Student: The target is the tail length tape measure protein.

Target sequence: MVAKFTLKKNPTFKAKVSISRPGEEDGELEVTYRHLSQKQFQAISKPFQDKLAKLNEDEGDNQEEILYLMAGYIMDIAEGWELEDEFSHEVIVGMIGDYPRSFDAITSAYQREIWGLRQK

Starting binder: SELEAKFIDLEENVFEADEKADEIADFVLEALGEEDEDRRERLKFLILGSTINYGAYRLHARALGIPQEEIEERQEELRQEAIEELQ

A model of the two together, with the target as the first chain:
């Protein structure tokens, strides 16, 4: 194969995440996160937060919309994981639905790794 | 503590999250006696990210019918984790 011209990919990093499972031992998941700049993170997080705030005011059943939005956010901060399941919006929606603590576990690990101040 | 109160205020006023995250970052740096702009920006984005995580979890947990006490306990855990990261 002849080398193709490609743009340089954004850097990534990997971190292991413990996910609580009801009635089971905690599971470990290695996630490949995007190493976003502050500007890039703000461009992702602001629209997400605005949409969450609008859903908070919704009087109807919006669980599916919340899961859809949360899965999108995970795909914005990460690009892969070690699971054999496809890293896709649909699969992630299912994961968050089945394991409610998965979202905060994955997103909290991201924040600790990329923005954390306790570094040597 | 005053820091905990500022996080709670931010969590209750998410439409103003950017401004309140600035206030928390400034508070922390003043308490540390530091004036590093890069560190201030990293602090701000740690705080914003933590707020996003709390907000999303809270909405999802309420939609699932998780008891309010359990939601509040997890929110407190996440808040304390964020505070530890700031120190």
């Amino acid at each position: 194969m002849v080398a193709k011209f490609t743009l340089k990919k954004n850097p990534t990093f990997k971190a292991k995440v413990s996910i609580s499972r009801p009635g089971e031992e905690d599971g470990e998941l290695e996630v490949t996160y995007r190493h976003l700049s502050q500007k890039q993170f703000q461009a992702i997080s602001k629209p997400f937060q605005d949409k969450l705030a609008k859903l908070n005011e919704d009087e109807g059943d919006n669980q599916e919309e919340i899961l859809y939005l949360m899965a999108g956010y995970i795909m914005d901060i990460a690009e892969g994981w070690e699971l054999e399941d496809e890293f896709s919006h649909e699969v992630i929606v299912g994961m968050i639905g089945d394991y409610p603590r998965s979202f905060d576990a994955i997103t909290s690990a991201y924040q600790r790794e990329i923005w954390g101040l306790r570094q040597k | 503590s005053e820091l905990e109160a500022k996080f709670i205020d931010l969590e209750e006023n998410v439409f103003e999250a950017d401004e309140k995250a600035d206030e928390i970052a400034d508070f922390v740096l003043e308490a540390l006696g530091e004036e590093d702009e890069d560190r201030r920006e990293r602090l701000k984005f740690l705080i914003l990210g933590s707020t996003i995580n709390y907000g999303a979890y809270r909405l999802h947990a309420r939609a699932l019918g998780i008891p309010q006490e359990e939601i509040e306990e997890r929110q407190e855990e996440l808040r304390q984790e964020a505070i530890e990261e700031l120190q």

Tutor: All the structures and outcomes here are predictions from a model, and none has been checked by experiment.

Student: With the starting binder as the reference, what does F45L/G49N do?

Tutor: That design ranks lower. Binder F45, in helix 3, lies against target Q38, F41, Q42 and W115, while binder G49 grazes target F41 and Q111. The variant has no reliable modelled placement. Losing the aromatic ring or crowding the glycine's space could hurt, but the swaps cannot be judged separately.

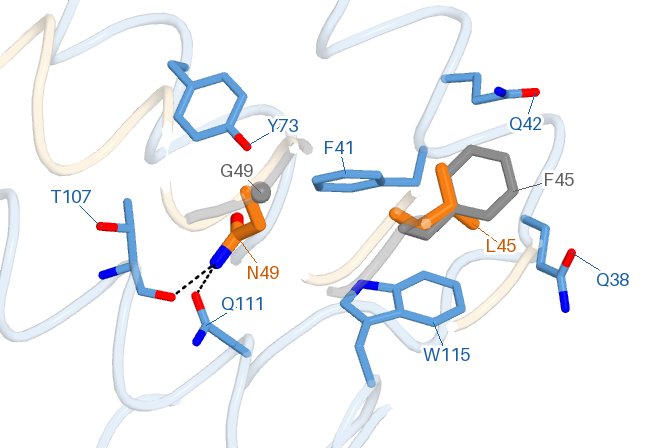
F45L/G49N is shown near target F41, Q111 and W115, with old side chains gray, new ones orange and target residues blue. Each close-up shows one of several predicted models, with close polar atoms joined by dashes; the text goes by what most predictions agree on, which may be fewer bonds.

Student: What about R39V, earlier in that helix?

Tutor: It is expected to be a weaker binder. The arginine only brushes target L117, and the variant cannot be placed with confidence, so the contacts leave the drop unexplained.

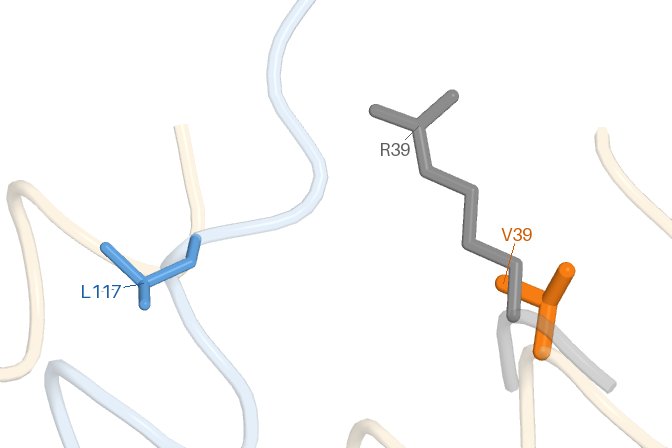
R39V is shown beside target L117.

Student: And R62S, toward the helix's other end?

Tutor: It ranks below the reference. Binder R62 hydrogen-bonds to target N56. Serine may be too short to reach that partner, though the variant's position on the target is uncertain.

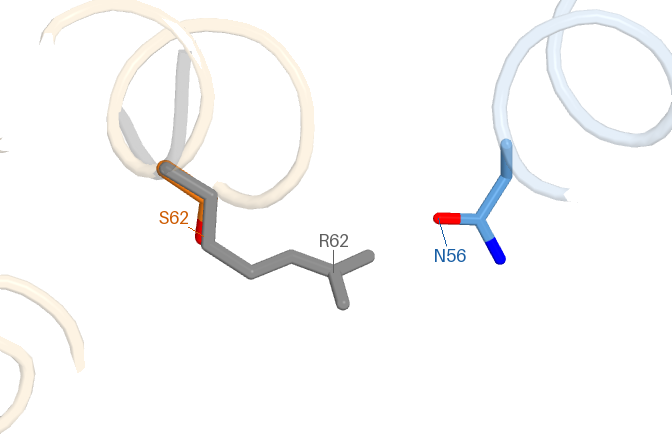
R62S is shown with target N56.

Student: How does R42P fare?

Tutor: It ranks lower. Binder R42 lightly touches target Q38, I114, W115, G116 and Q119, and proline keeps only the touches on Q38 and W115. Proline also lacks the backbone hydrogen-bond donor that a helix uses, so it may distort helix 3.

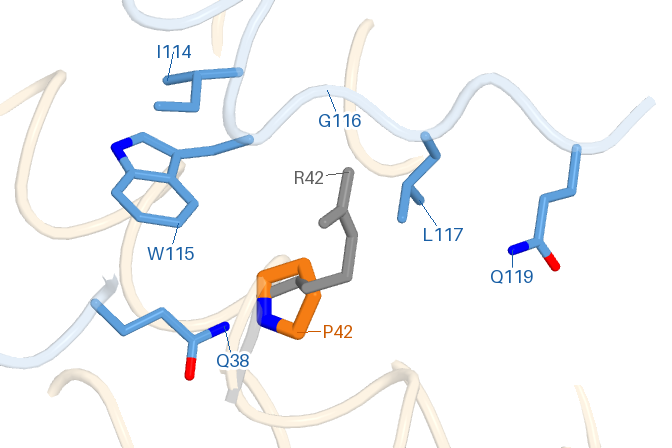
R42P is shown near target Q38, I114, W115 and Q119.

Student: What happens with R74A in helix 4?

Tutor: The ranking hardly moves. Binder R74 forms a salt bridge with target D104 but also presses against the like-charged target R101. Alanine just grazes R101, and binder Y57 now rests on it. The lost attraction and the relieved repulsion may roughly cancel.

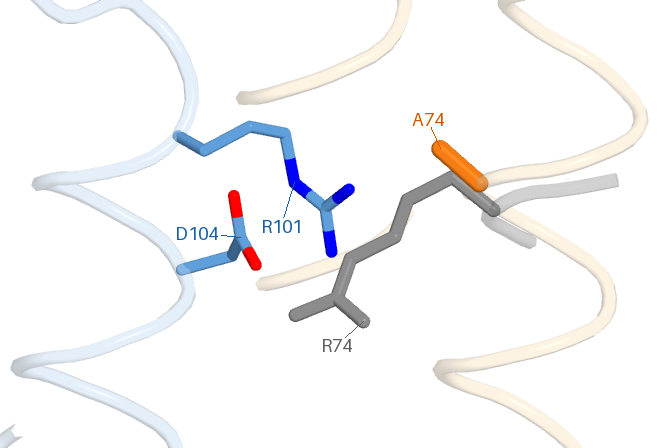
R74A is shown with target R101 and D104.

Student: And G55D, in helix 3?

Tutor: It ranks about level with the reference. Glycine skims target L52, and aspartate skims target Q49 as well. New hydrogen bonds join binder N53 to target S108 and binder R58 to target N56, yet they bring no clear advantage.

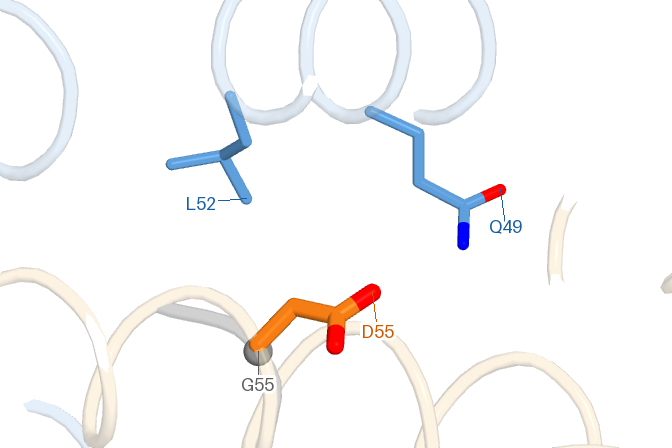
G55D is shown near target Q49 and L52.

Student: What does L64Q do?

Tutor: The rank is again essentially unchanged. Leucine sits against target P100, whereas glutamine hydrogen-bonds to the backbone of target G97. This looks like an even trade of nonpolar for polar contact. The starting binder is still the reference.

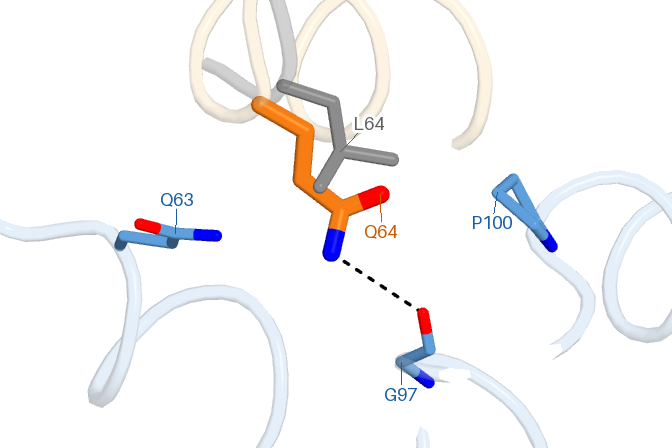
L64Q is shown near target G97 and P100.

Student: How about A17L/Q87N?

Tutor: That design ranks far lower. Binder A17, in helix 2, just reaches target Q49, and binder Q87, at the chain's end, has no steady target contact. No dependable arrangement is predicted for the variant. Leucine might be too bulky there, but neither swap can be singled out.

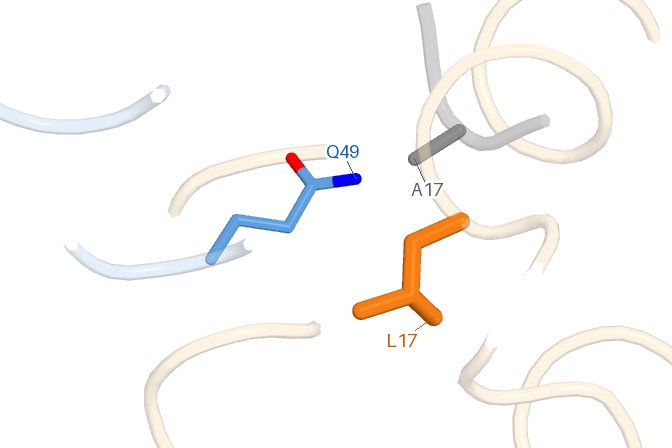
A17L is shown beside target Q49.

Student: And L43V, back in helix 3?

Tutor: It ranks about the same and is not kept. Both side chains lie against target L117, which suggests that this contact does not need leucine's full length.

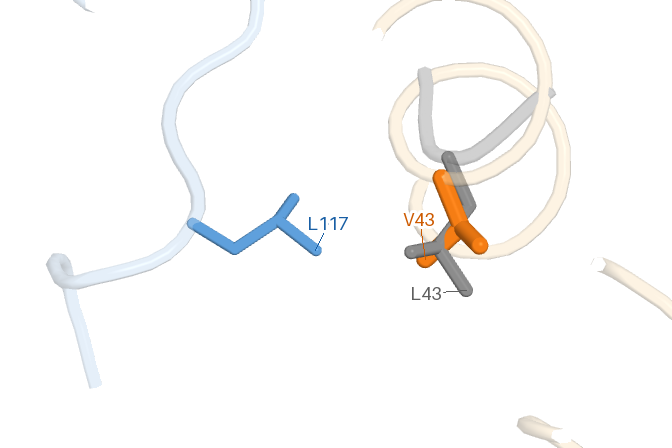
L43V is shown with target L117.

Student: What comes of H60L?

Tutor: It is expected to be a stronger binder and becomes the reference. Binder H60, in helix 3, sits among target L67, M70, I96 and P100. Leucine meets target I66, L67, M70 and P100, and binder L64 gains contact with target Q63. The pocket is nonpolar, so it probably suits leucine better than histidine's polar ring.

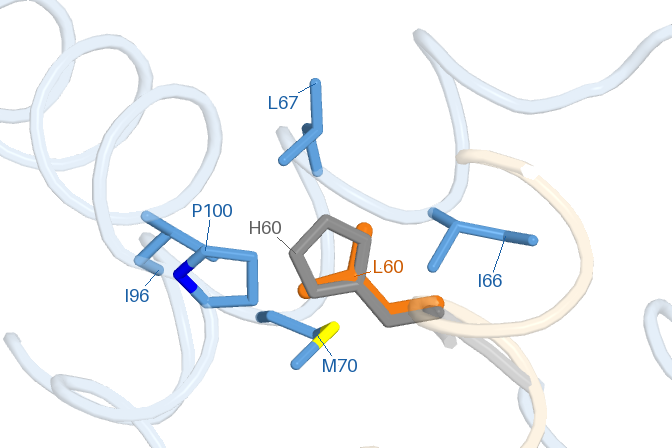
H60L is shown among target I66, L67, M70, I96 and P100.

Student: On that reference, what does G55L do?

Tutor: It ranks higher and is carried forward. Glycine has no steady contact in this reference, while leucine settles against target L52 and N56. Binder F15 and L43 gain contact with target E57 and L117 respectively, binder N53 shifts its packing from target T107 to D104, and binder A56 leaves target F48. Since aspartate made little difference earlier, nonpolar bulk is the likely benefit.

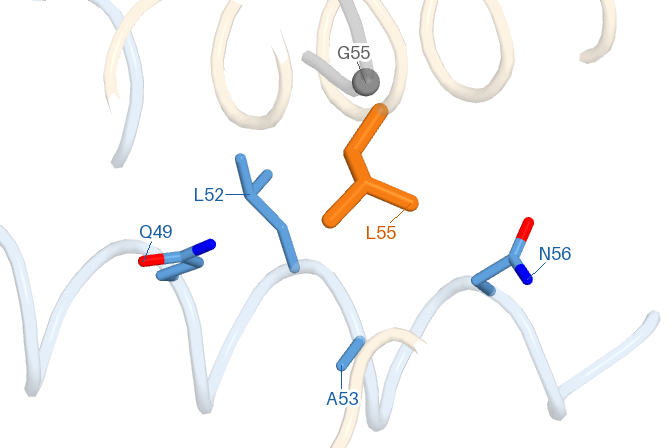
G55L is shown near target L52, A53 and N56.

Student: And A63S?

Tutor: This design ranks higher and takes over as the reference. Like alanine, serine rests against target Q63, but its backbone now hydrogen-bonds to that residue too. Binder L46 also reaches target G116, and binder L55 reaches target A53. Because the new bond comes from the backbone, a subtle reseating of helix 3 may be responsible.

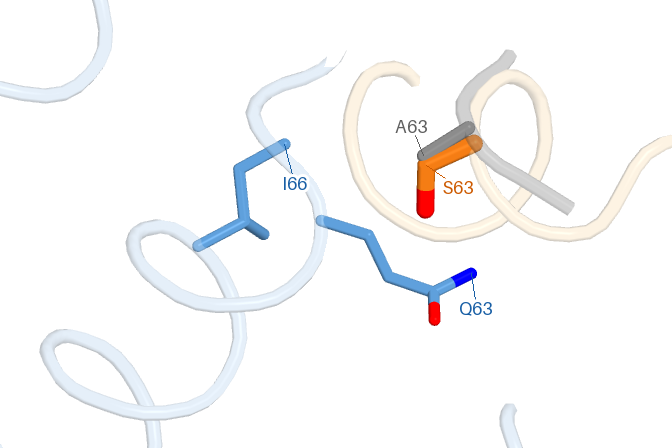
A63S is shown with target Q63 and I66.

Student: What if L60H puts the histidine back?

Tutor: A weaker binder is expected, so leucine stays. Both residues touch target L67, M70, I96 and P100 here, but with histidine, binder S63 loses its backbone hydrogen bond to target Q63. Having the same neighbours yet a lower rank supports the idea that this pocket prefers a nonpolar occupant.

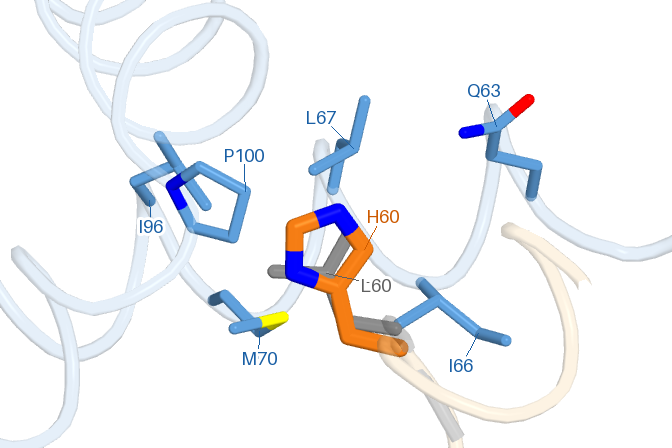
L60H is shown among target Q63, L67, M70, I96 and P100.

Student: How does S50L compare?

Tutor: It ranks far lower and is dropped. Binder S50, in helix 3, only brushes target Q111, while leucine presses on target S108 and Q111. Binder I52 loses target S45 and Y73, binder N53 trades packing on target D104 for packing on target T107 and a hydrogen bond to its backbone, and binder A56 gains target L52. The larger side chain may push the helix out of its seat despite those new contacts.

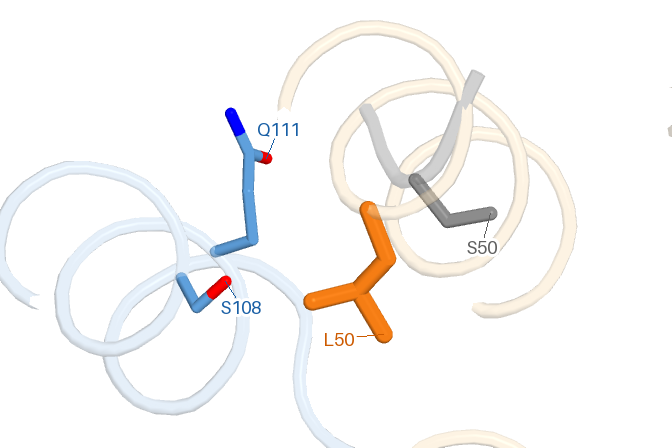
S50L is shown beside target S108 and Q111.

Student: What about L29M/L43A?

Tutor: The pair ranks higher, and both swaps join the reference. In helix 2, binder L29 has no steady contact, whereas methionine grazes target L117. Alanine at binder position 43 keeps leucine's contact with that same residue. Binder D38 gains a hydrogen bond to target Q38, and binder L46 loses target G116. The two may fit around target L117 better together, but neither earns the credit alone.

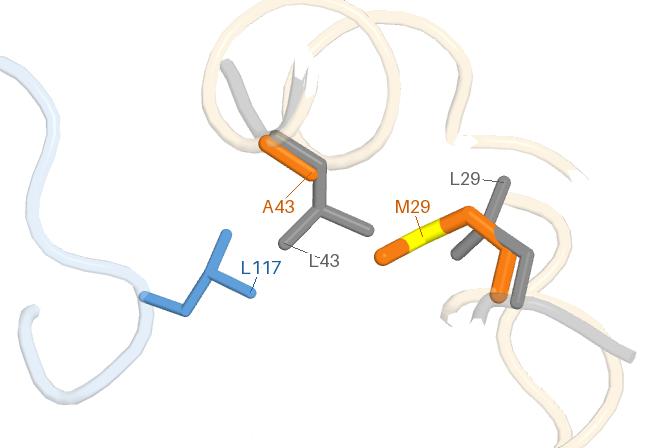
L29M/L43A is shown with target L117.

Student: And T51L?

Tutor: It is expected to be a stronger binder, and it is kept. Threonine, in helix 3, scarcely reaches target Q49, while leucine lies against it, plausibly along the glutamine's nonpolar stem. The backbone of binder L55 gains a hydrogen bond to target N56 and binder A56 meets target L52, although binder I66 loses target P100.

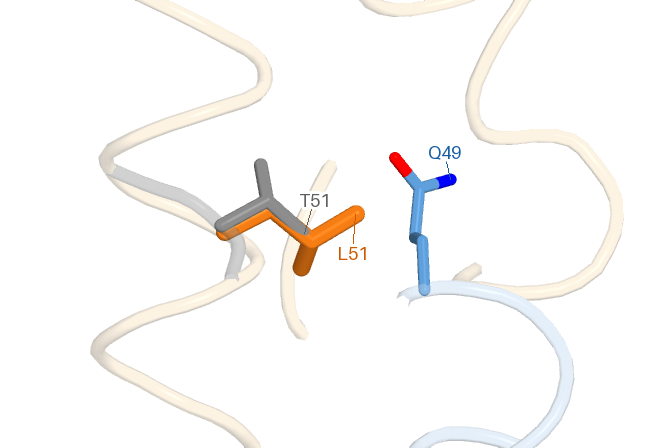
T51L is shown beside target Q49.

Student: Which design ranks highest overall?

Tutor: The one carrying L29M/L43A/T51L/G55L/H60L/A63S. It ranks far above the start, and its interface is predicted with confidence.

Its sequence is: SELEAKFIDLEENVFEADEKADEIADFVMEALGEEDEDRRERAKFLILGSLINYLAYRLLARSLGIPQEEIEERQEELRQEAIEELQ

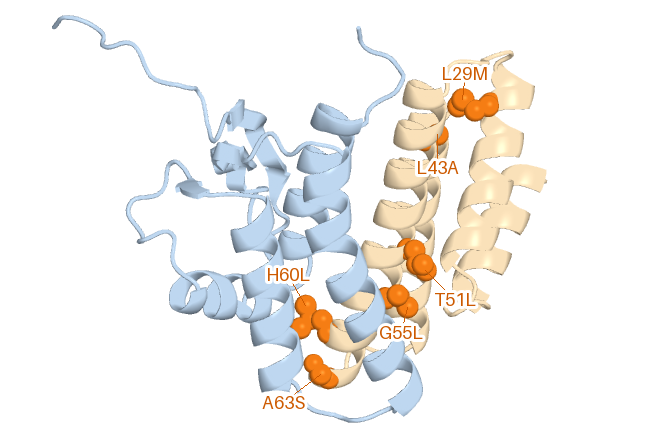
The whole final complex is shown with the target pale blue, the binder pale orange and the side chains that differ from the start as orange spheres.

Student: So what does this target want from a binder?

Tutor: The predictions favor an interface carried mainly by helix 3, with leucine at binder position 60 in the pocket of target L67, M70, I96 and P100, at 55 against target L52, A53 and N56, and at 51 against target Q49. Binder F45, L46, I52 and L59 supply further nonpolar contact, though none is varied alone.

Polar partners accompany them: binder S63 bonds with target Q63, and binder N53 with target T107 and S108. Near target L117, the predictions favor binder M29 and A43 as a pair. Arginine is preferred over the replacements tried at binder positions 39, 42 and 62, while 64 tolerates glutamine and 74 tolerates alanine.

They argue against proline at binder position 42 and the combination F45L/G49N, and most strongly against A17L/Q87N and a bulky leucine in place of the small serine at binder position 50.